User: The target is an HTH AraC/XylS-type domain-containing protein from Eubacteriales, and the binder is a nanobody.

Target sequence: MPREKEAYRDNLEALKSFLHGKYKDNRHLMTIKDVCEYLGRSFDYVQKHYNIDKKGISIETFARNLS

Starting nanobody: QVQLVESVGGLVQPGDSLRLSCAASGPTFDNYNFAWFRQVPGKEREFVSHIGRYGVTFYADSVEGRFTISRDSAKRTVYLQMNTLAPEDTAAYYCAAADARGGISDDPSDFDSWGQGTLVTVSS

The predicted pose of the binder on its target:
């Protein structure tokens, strides 16, 4: 499953870059607002299509959802 | 204010492919989310596809698997590749842009800038 590993790795690196650009740290947790910004989608869409805790979602979990 | 200009559409046969492009000029291209909408006379504009500033894509159910949206920052252009066209795809196609700081929905009111529209006709 080399392509599946590559997609996950690419998504994870993109998410790391996104959070680092926004927060200037190495956090691994996205808020729902962060997910909306990354996807370019509304809060209602994100709530409907993703299972995100009130505290957020880890980039590892979200990268798997994207892969 | 970003200006959007769609490529010339066309008349095609069922099963054909057609690629639309949308040239964006003005403010920084990378700060926008882009979308394609289409409109049949007498109906409201219908969402076709979105592409966010980070490259994530979304499609209406009616076009998923047949249409592909993409963006090219170097050329400041958004594309819609339309494959396996059917008469139901006949419409005026519009490119739209919204500031990426806001999330977008399938609602045209979320978009600040629009192209003039280009007609795609798939013969029946």
């Amino acid at each position: 499953m080399p392509r599946e590993k590559e997609a996950y790795r690419d998504n994870l690196e993109a998410l790391k870059s996104f959070l680092h650009g926004k927060y200037k740290d190495n956090r691994h947790l996205m808020t729902i607002k962060d997910v909306c910004e990354y996807l370019g989608r509304s809060f209602d869409y994100v709530q409907k299509h993703y299972n995100i805790d009130k505290k957020g979602i880890s980039i590892e979990t979200f990268a798997r959802n994207l892969s | 204010q970003v200006q959007l200009v769609e490529s010339v559409g066309g008349l095609v046969q069922p099963g054909d492919s057609l690629r639309l492009s949308c040239a964006a000029s003005g403010p920084t291209f990378d700060n926008y989310n882009f979308a394609w909408f289409r409109q049949v006379p007498g109906k409201e504009r219908e969402f076709v596809s979105h592409i966010g500033r980070y490259g994530v894509t979304f499609y209406a159910d009616s076009v998923e698997g047949r249409f592909t949206i993409s963006r090219d920052s170097a050329k400041r252009t958004v594309y819609l590749q339309m494959n396996t066209l059917a008469p139901e795809d006949t419409a005026a196609y519009y490119c739209a842009a919204a500031d990426a700081r806001g999330g977008i929905s399938d609602d045209p009111s979320d978009f600040d800038s629009w192209g003039q529209g280009t007609l795609v006709t798939v013969s029946s």

Where do they meet?

Advisor: The site centres on the target's G40, R41 and S42 loop, with helical residues F18, E37, Y38, L39 and Y45 nearby. The nanobody's CDR2 lays side chains against this surface, while CDR3 hydrogen-bonds to the loop and its D106 forms a salt bridge with target R41. Numbering runs sequentially along each chain and follows no antibody scheme. All structures and binding outcomes here are computed predictions, not laboratory measurements.

User: Does F58→L + I104→S improve binding in the opening round?

Advisor: No, predicted binding is far worse. In the starting binder, F58 rests against target L39, R41 and Y45, and the I104 backbone hydrogen-bonds to the target loop. The variant has no reliable placement, so its contacts are unknown. Both changes remove hydrophobic surface, and either could be responsible. The starting design remains the current lead.

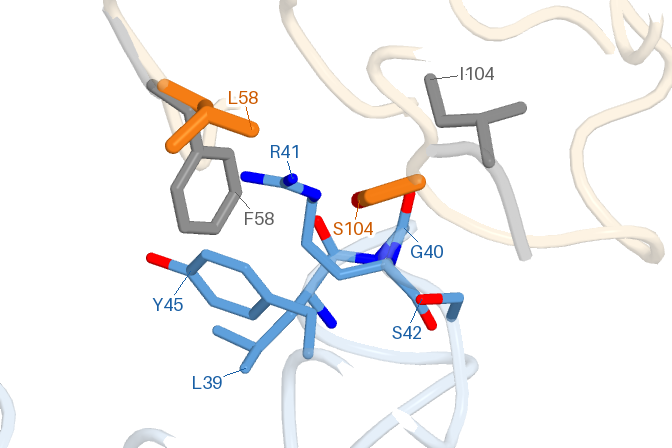
F58→L + I104→S is overlaid on the earlier pose, with old side chains gray, new ones orange, and target L39, G40, R41, S42 and Y45 blue. In every panel, a dashed line is a polar contact in that particular model; some don't hold up in repeat predictions, and the text doesn't count them.

User: Evaluate G103→A + S105→T against the current lead.

Advisor: It probably matches the lead, and is not kept. In CDR3, G103 only grazes the target loop, whereas alanine sits against target S42. Binder S105 has no steady contact, and threonine just brushes target R41 and S42. These small additions seem to bring no net benefit.

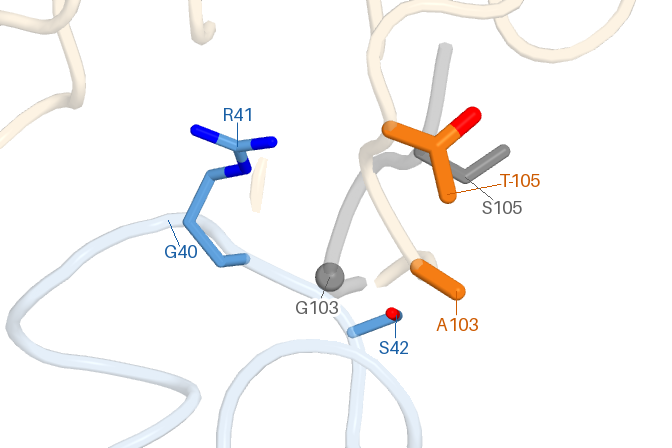
G103→A + S105→T is shown beside target G40, R41 and S42.

User: Characterise the effect of H50→P + V56→N.

Advisor: Strongly unfavourable in the prediction, so the lead stands. Binder H50 lies against target R41, and V56 against target Y38 and L39, but the variant finds no convincing binding position. Proline may distort the strand entering CDR2, and asparagine puts a polar amide on a hydrophobic patch.

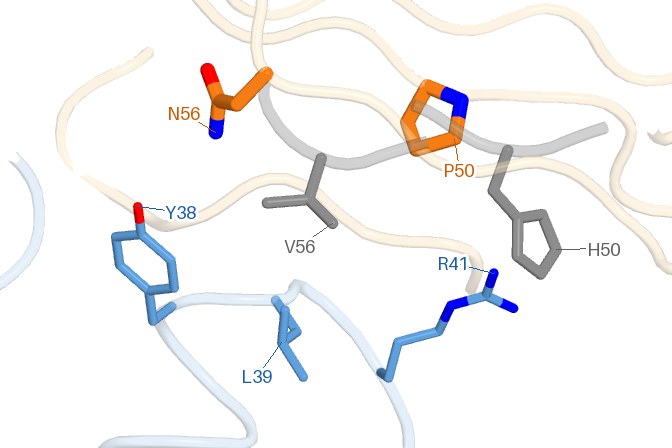
H50→P + V56→N appears with target Y38, L39 and R41.

User: Does G52→R + S105→R improve binding?

Advisor: No, modelled binding is much worse, and both changes are dropped. Binder G52 skims target L39, while S105 makes no lasting contact. How the variant would sit is uncertain, but bulky, positive arginines could crowd the interface or repel target R41.

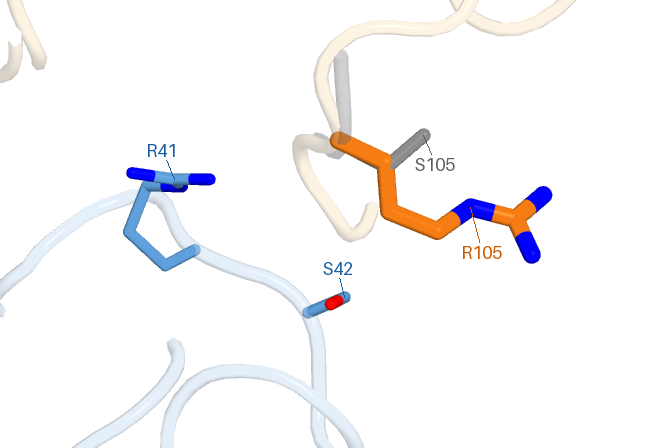
S105→R is overlaid on the earlier pose near target R41 and S42.

User: How does G52→S + S105→G compare with the current lead?

Advisor: It probably outperforms it, and becomes the current lead. Where binder G52 only skimmed target L39, serine hydrogen-bonds to the backbone of target Y38. Binder G105 now lightly touches target R41. A small hydroxyl anchoring CDR2 is a plausible explanation, though glycine's backbone freedom may also help CDR3 settle.

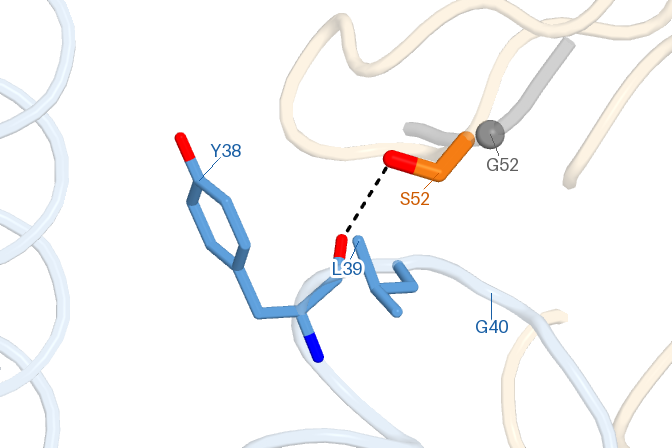
G52→S is shown with target Y38, L39 and G40.

User: What is the effect of S52→D + V56→L?

Advisor: Predicted binding suffers badly, so neither is kept. The lead has binder S52 bonded to the target Y38 backbone and V56 against target Y38 and L39, while the variant cannot be placed with confidence. Aspartate adds charge and cannot donate a hydrogen bond as serine can, and leucine may be too long for valine's space.

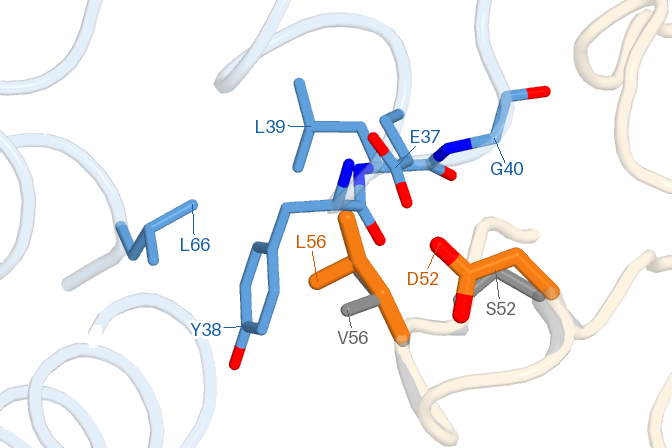
S52→D + V56→L is overlaid on the earlier pose beside target E37, Y38, L39, G40 and L66.

User: Does V56→Y + A98→E improve binding?

Advisor: No, it is expected to bind far worse, and the lead is unchanged. Binder V56 fits against target Y38 and L39, whereas A98 has no steady target contact. No dependable complex emerges. Tyrosine may overfill valine's place, although glutamate could also disturb the base of CDR3.

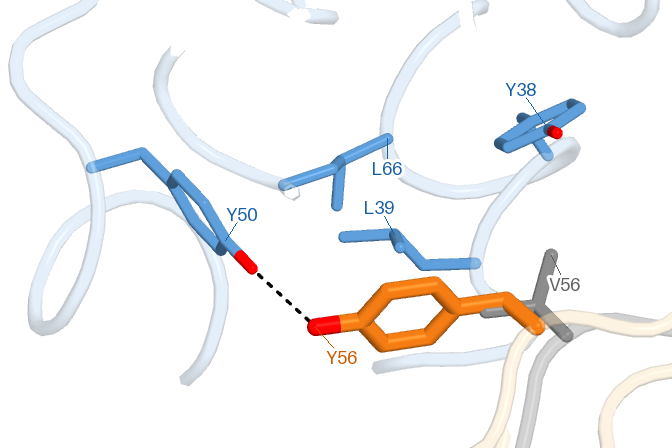
V56→Y appears among target Y38, L39, Y50 and L66.

User: Evaluate Y54→Q + F58→W.

Advisor: It probably underperforms the lead by a wide margin, and is set aside. In the lead, binder Y54 lies against target F18, E37 and Y38 and hydrogen-bonds to E37, while F58 covers target L39, R41 and Y45. The variant's contacts are unresolved. Glutamine gives up a broad aromatic face, and tryptophan may be too large for phenylalanine's place.

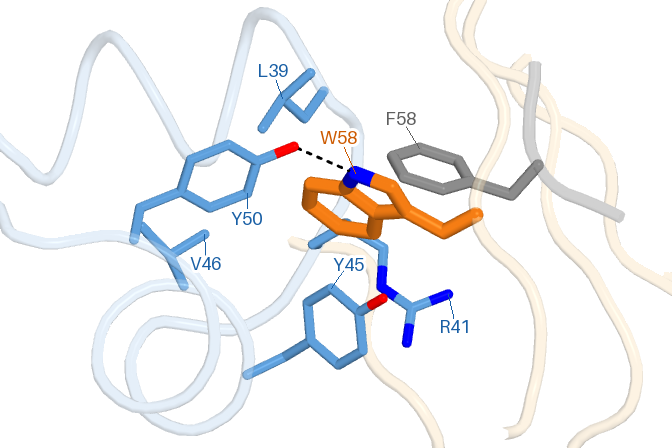
F58→W is shown with target L39, R41, Y45, V46 and Y50.

User: Characterise the effect of N33→T + F58→L.

Advisor: Very unfavourable for computed binding, so the lead holds. Binder N33, in CDR1, hardly reaches target G40, while F58 meets target L39, R41 and Y45. The variant has no trustworthy arrangement. Leucine at 58 also features in the opening round's loss, which suggests that the flat ring matters, though neither round tests it alone.

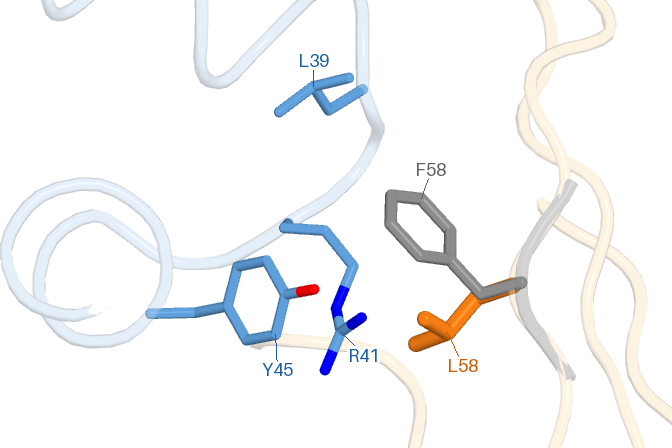
F58→L is overlaid on the earlier pose against target L39, R41 and Y45.

User: Does V56→Y + G105→S improve binding?

Advisor: No, the prediction is far worse, and neither change carries forward. The lead's V56 contacts target Y38 and L39 and its G105 grazes target R41, but the variant has no clear position. Serine at 105 is compatible with the starting complex, so suspicion falls mainly on the bulky tyrosine.

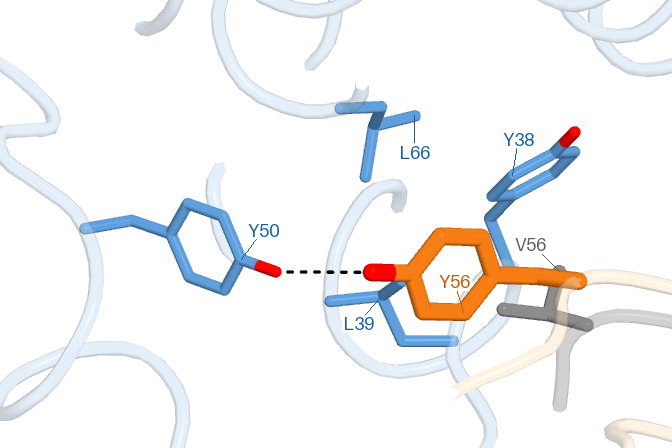
V56→Y is drawn beside target Y38, L39, Y50 and L66.

User: Evaluate R101→S + I104→V against the current lead.

Advisor: It probably outperforms it by a large margin, and becomes the current lead, retaining S52 and G105. Before, the backbone of binder I104 bonds to target R41 and the G40 backbone. V104 instead pairs with the backbones of target G40 and S42, and binder S52 gains packing against target L39. Neither residue at binder position 101 makes steady contact. The smaller, still β-branched valine may seat CDR3 better, and losing arginine may ease repulsion with target R41, but their contributions cannot be separated.

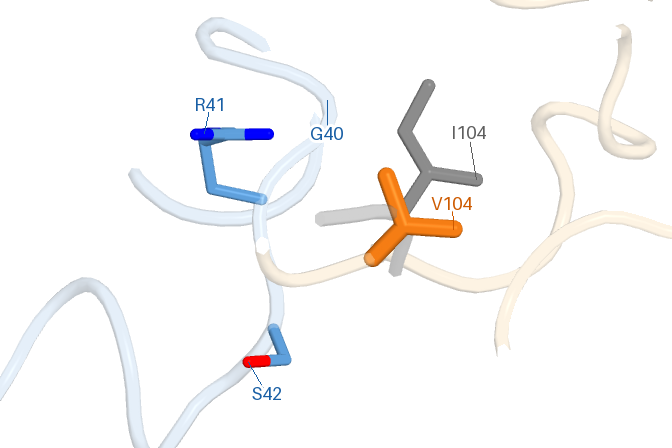
I104→V is shown alongside target G40, R41 and S42.

User: What effect does N33→D + S52→G have?

Advisor: An unfavourable one: predicted binding falls, and the lead stays. Binder position 33 just brushes target G40 either way. Glycine at 52 loses the bond to the target Y38 backbone and most contact with L39. Binder Y54 also loses its bond to target E37, although H50 gains one to the target G40 backbone. This supports a role for serine, but the added charge may contribute too.

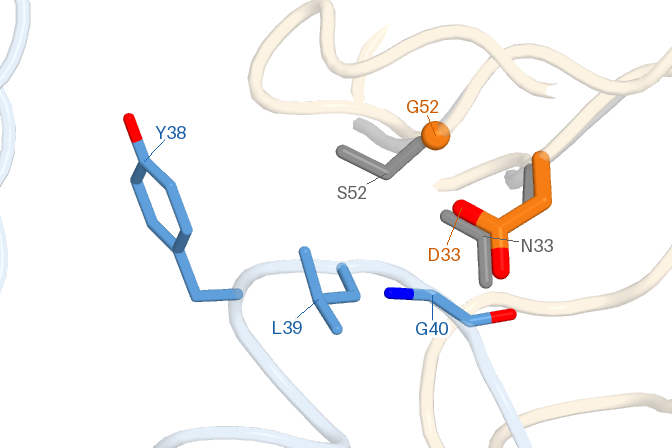
N33→D + S52→G appears with target Y38, L39 and G40.

User: Does T28→D + F111→Y improve binding?

Advisor: No, it is predicted to be roughly neutral, and is not adopted. Binder position 28 has no steady contact before or after. At 111, tyrosine adds a faint touch on target R41 that phenylalanine lacks. Binder H50 gains a hydrogen bond to the target G40 backbone, with no evident net benefit.

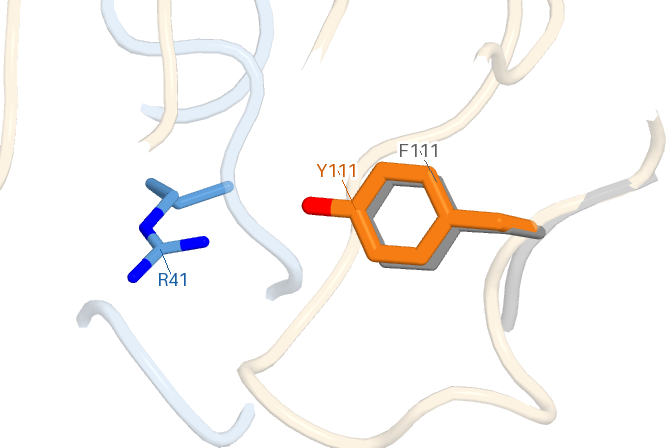
F111→Y is shown near target R41.

User: How does F58→Y + G103→R compare with the current lead?

Advisor: It probably falls far short, so the lead remains. Binder F58 now nestles among target P2, L39, R41 and Y45, and G103 skims the target loop. The variant cannot be reliably positioned. Tyrosine's hydroxyl may lack room or a partner, while arginine could crowd the loop and repel target R41.

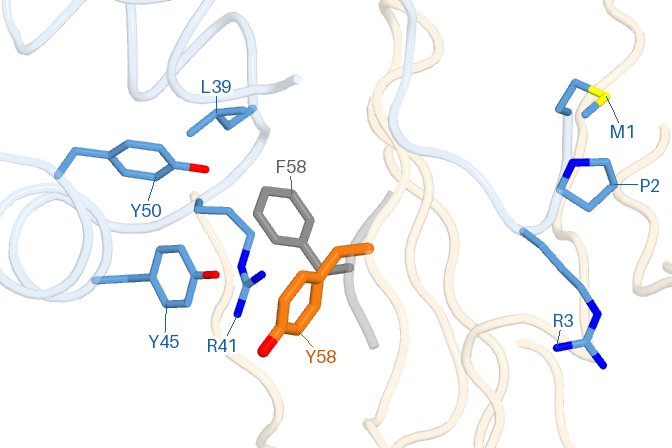
F58→Y is drawn with target residues including P2, L39, R41 and Y45.

User: Characterise the effect of Y54→I + V104→Q.

Advisor: Modelled binding suffers severely, and the pair is discarded. The lead uses Y54 against target F18, E37 and Y38, and V104 to pair with target G40 and S42. The new contacts are uncertain. Isoleucine lacks both the ring and the hydroxyl, and glutamine may support the CDR3 backbone shape less well than valine.

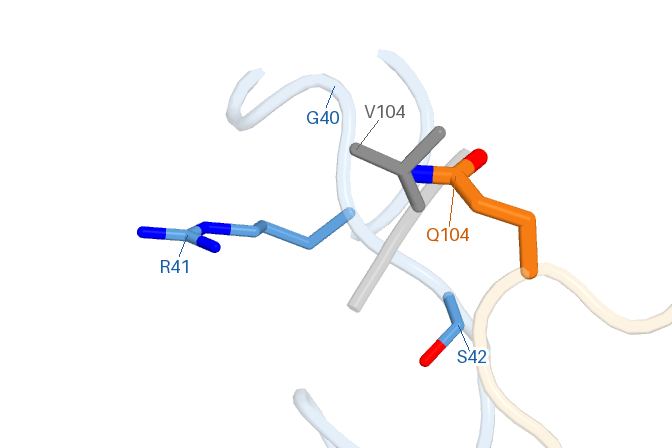
V104→Q appears beside target G40, R41 and S42.

User: Does Y54→E + V104→D improve binding?

Advisor: No, expected binding is far worse, and the lead is retained. The same aromatic packing and backbone pairing are at stake, and no credible complex shows what replaces them. Glutamate at binder position 54 could repel target E37, while aspartate tends to disfavour the extended backbone that such pairing usually needs.

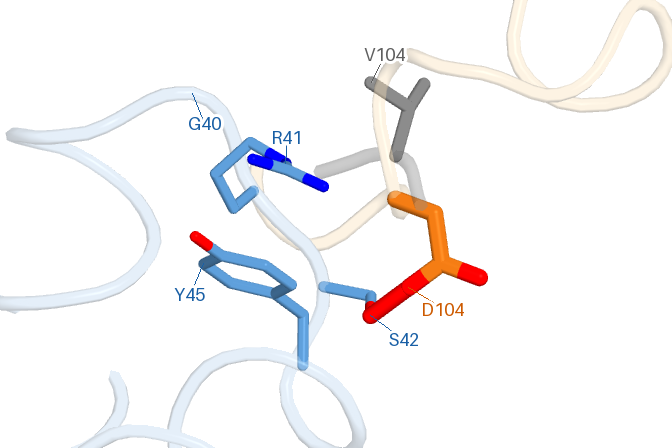
V104→D is shown with target G40, R41, S42 and Y45.

User: Which design is best overall?

Advisor: The one carrying G52→S + R101→S + I104→V + S105→G. It is predicted to bind far better than the start, with a confidently modelled interface.

Final sequence: QVQLVESVGGLVQPGDSLRLSCAASGPTFDNYNFAWFRQVPGKEREFVSHISRYGVTFYADSVEGRFTISRDSAKRTVYLQMNTLAPEDTAAYYCAAADASGGVGDDPSDFDSWGQGTLVTVSS

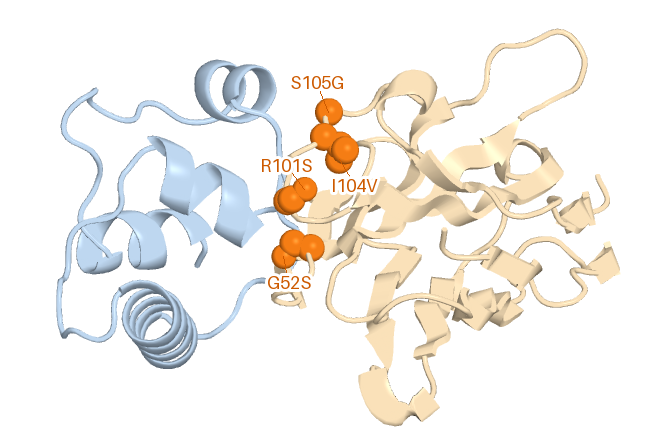
The whole final complex shows the target in pale blue and the binder in pale orange, with side chains that differ from the start as orange spheres.

User: What does this target want from a binder?

Advisor: The predictions favour a closely fitted CDR2. Binder H50 lies against target G40 and R41, and a small hydrogen-bonding serine at 52 reaches the target Y38 backbone. Tyrosine at 54 covers target F18 and Y38 and bonds to E37. Compact, hydrophobic valine at 56 meets target Y38 and L39, and phenylalanine at 58 sits among target P2, L39, R41 and Y45.

In CDR3, they favour small residues that present their backbone, with V104 pairing with target G40 and S42 and G105 bonding to target R41. Acidic D106, which is never varied, supplies the salt bridge to that arginine.

Because changes come in pairs, preferences at single positions remain inferences. Within that limit, the predictions argue against replacing the binder's rings at 54 and 58, putting bulky or polar residues at 56, placing charge at 52, using polar residues at 104, or adding arginine at 103 or 105 beside the target loop.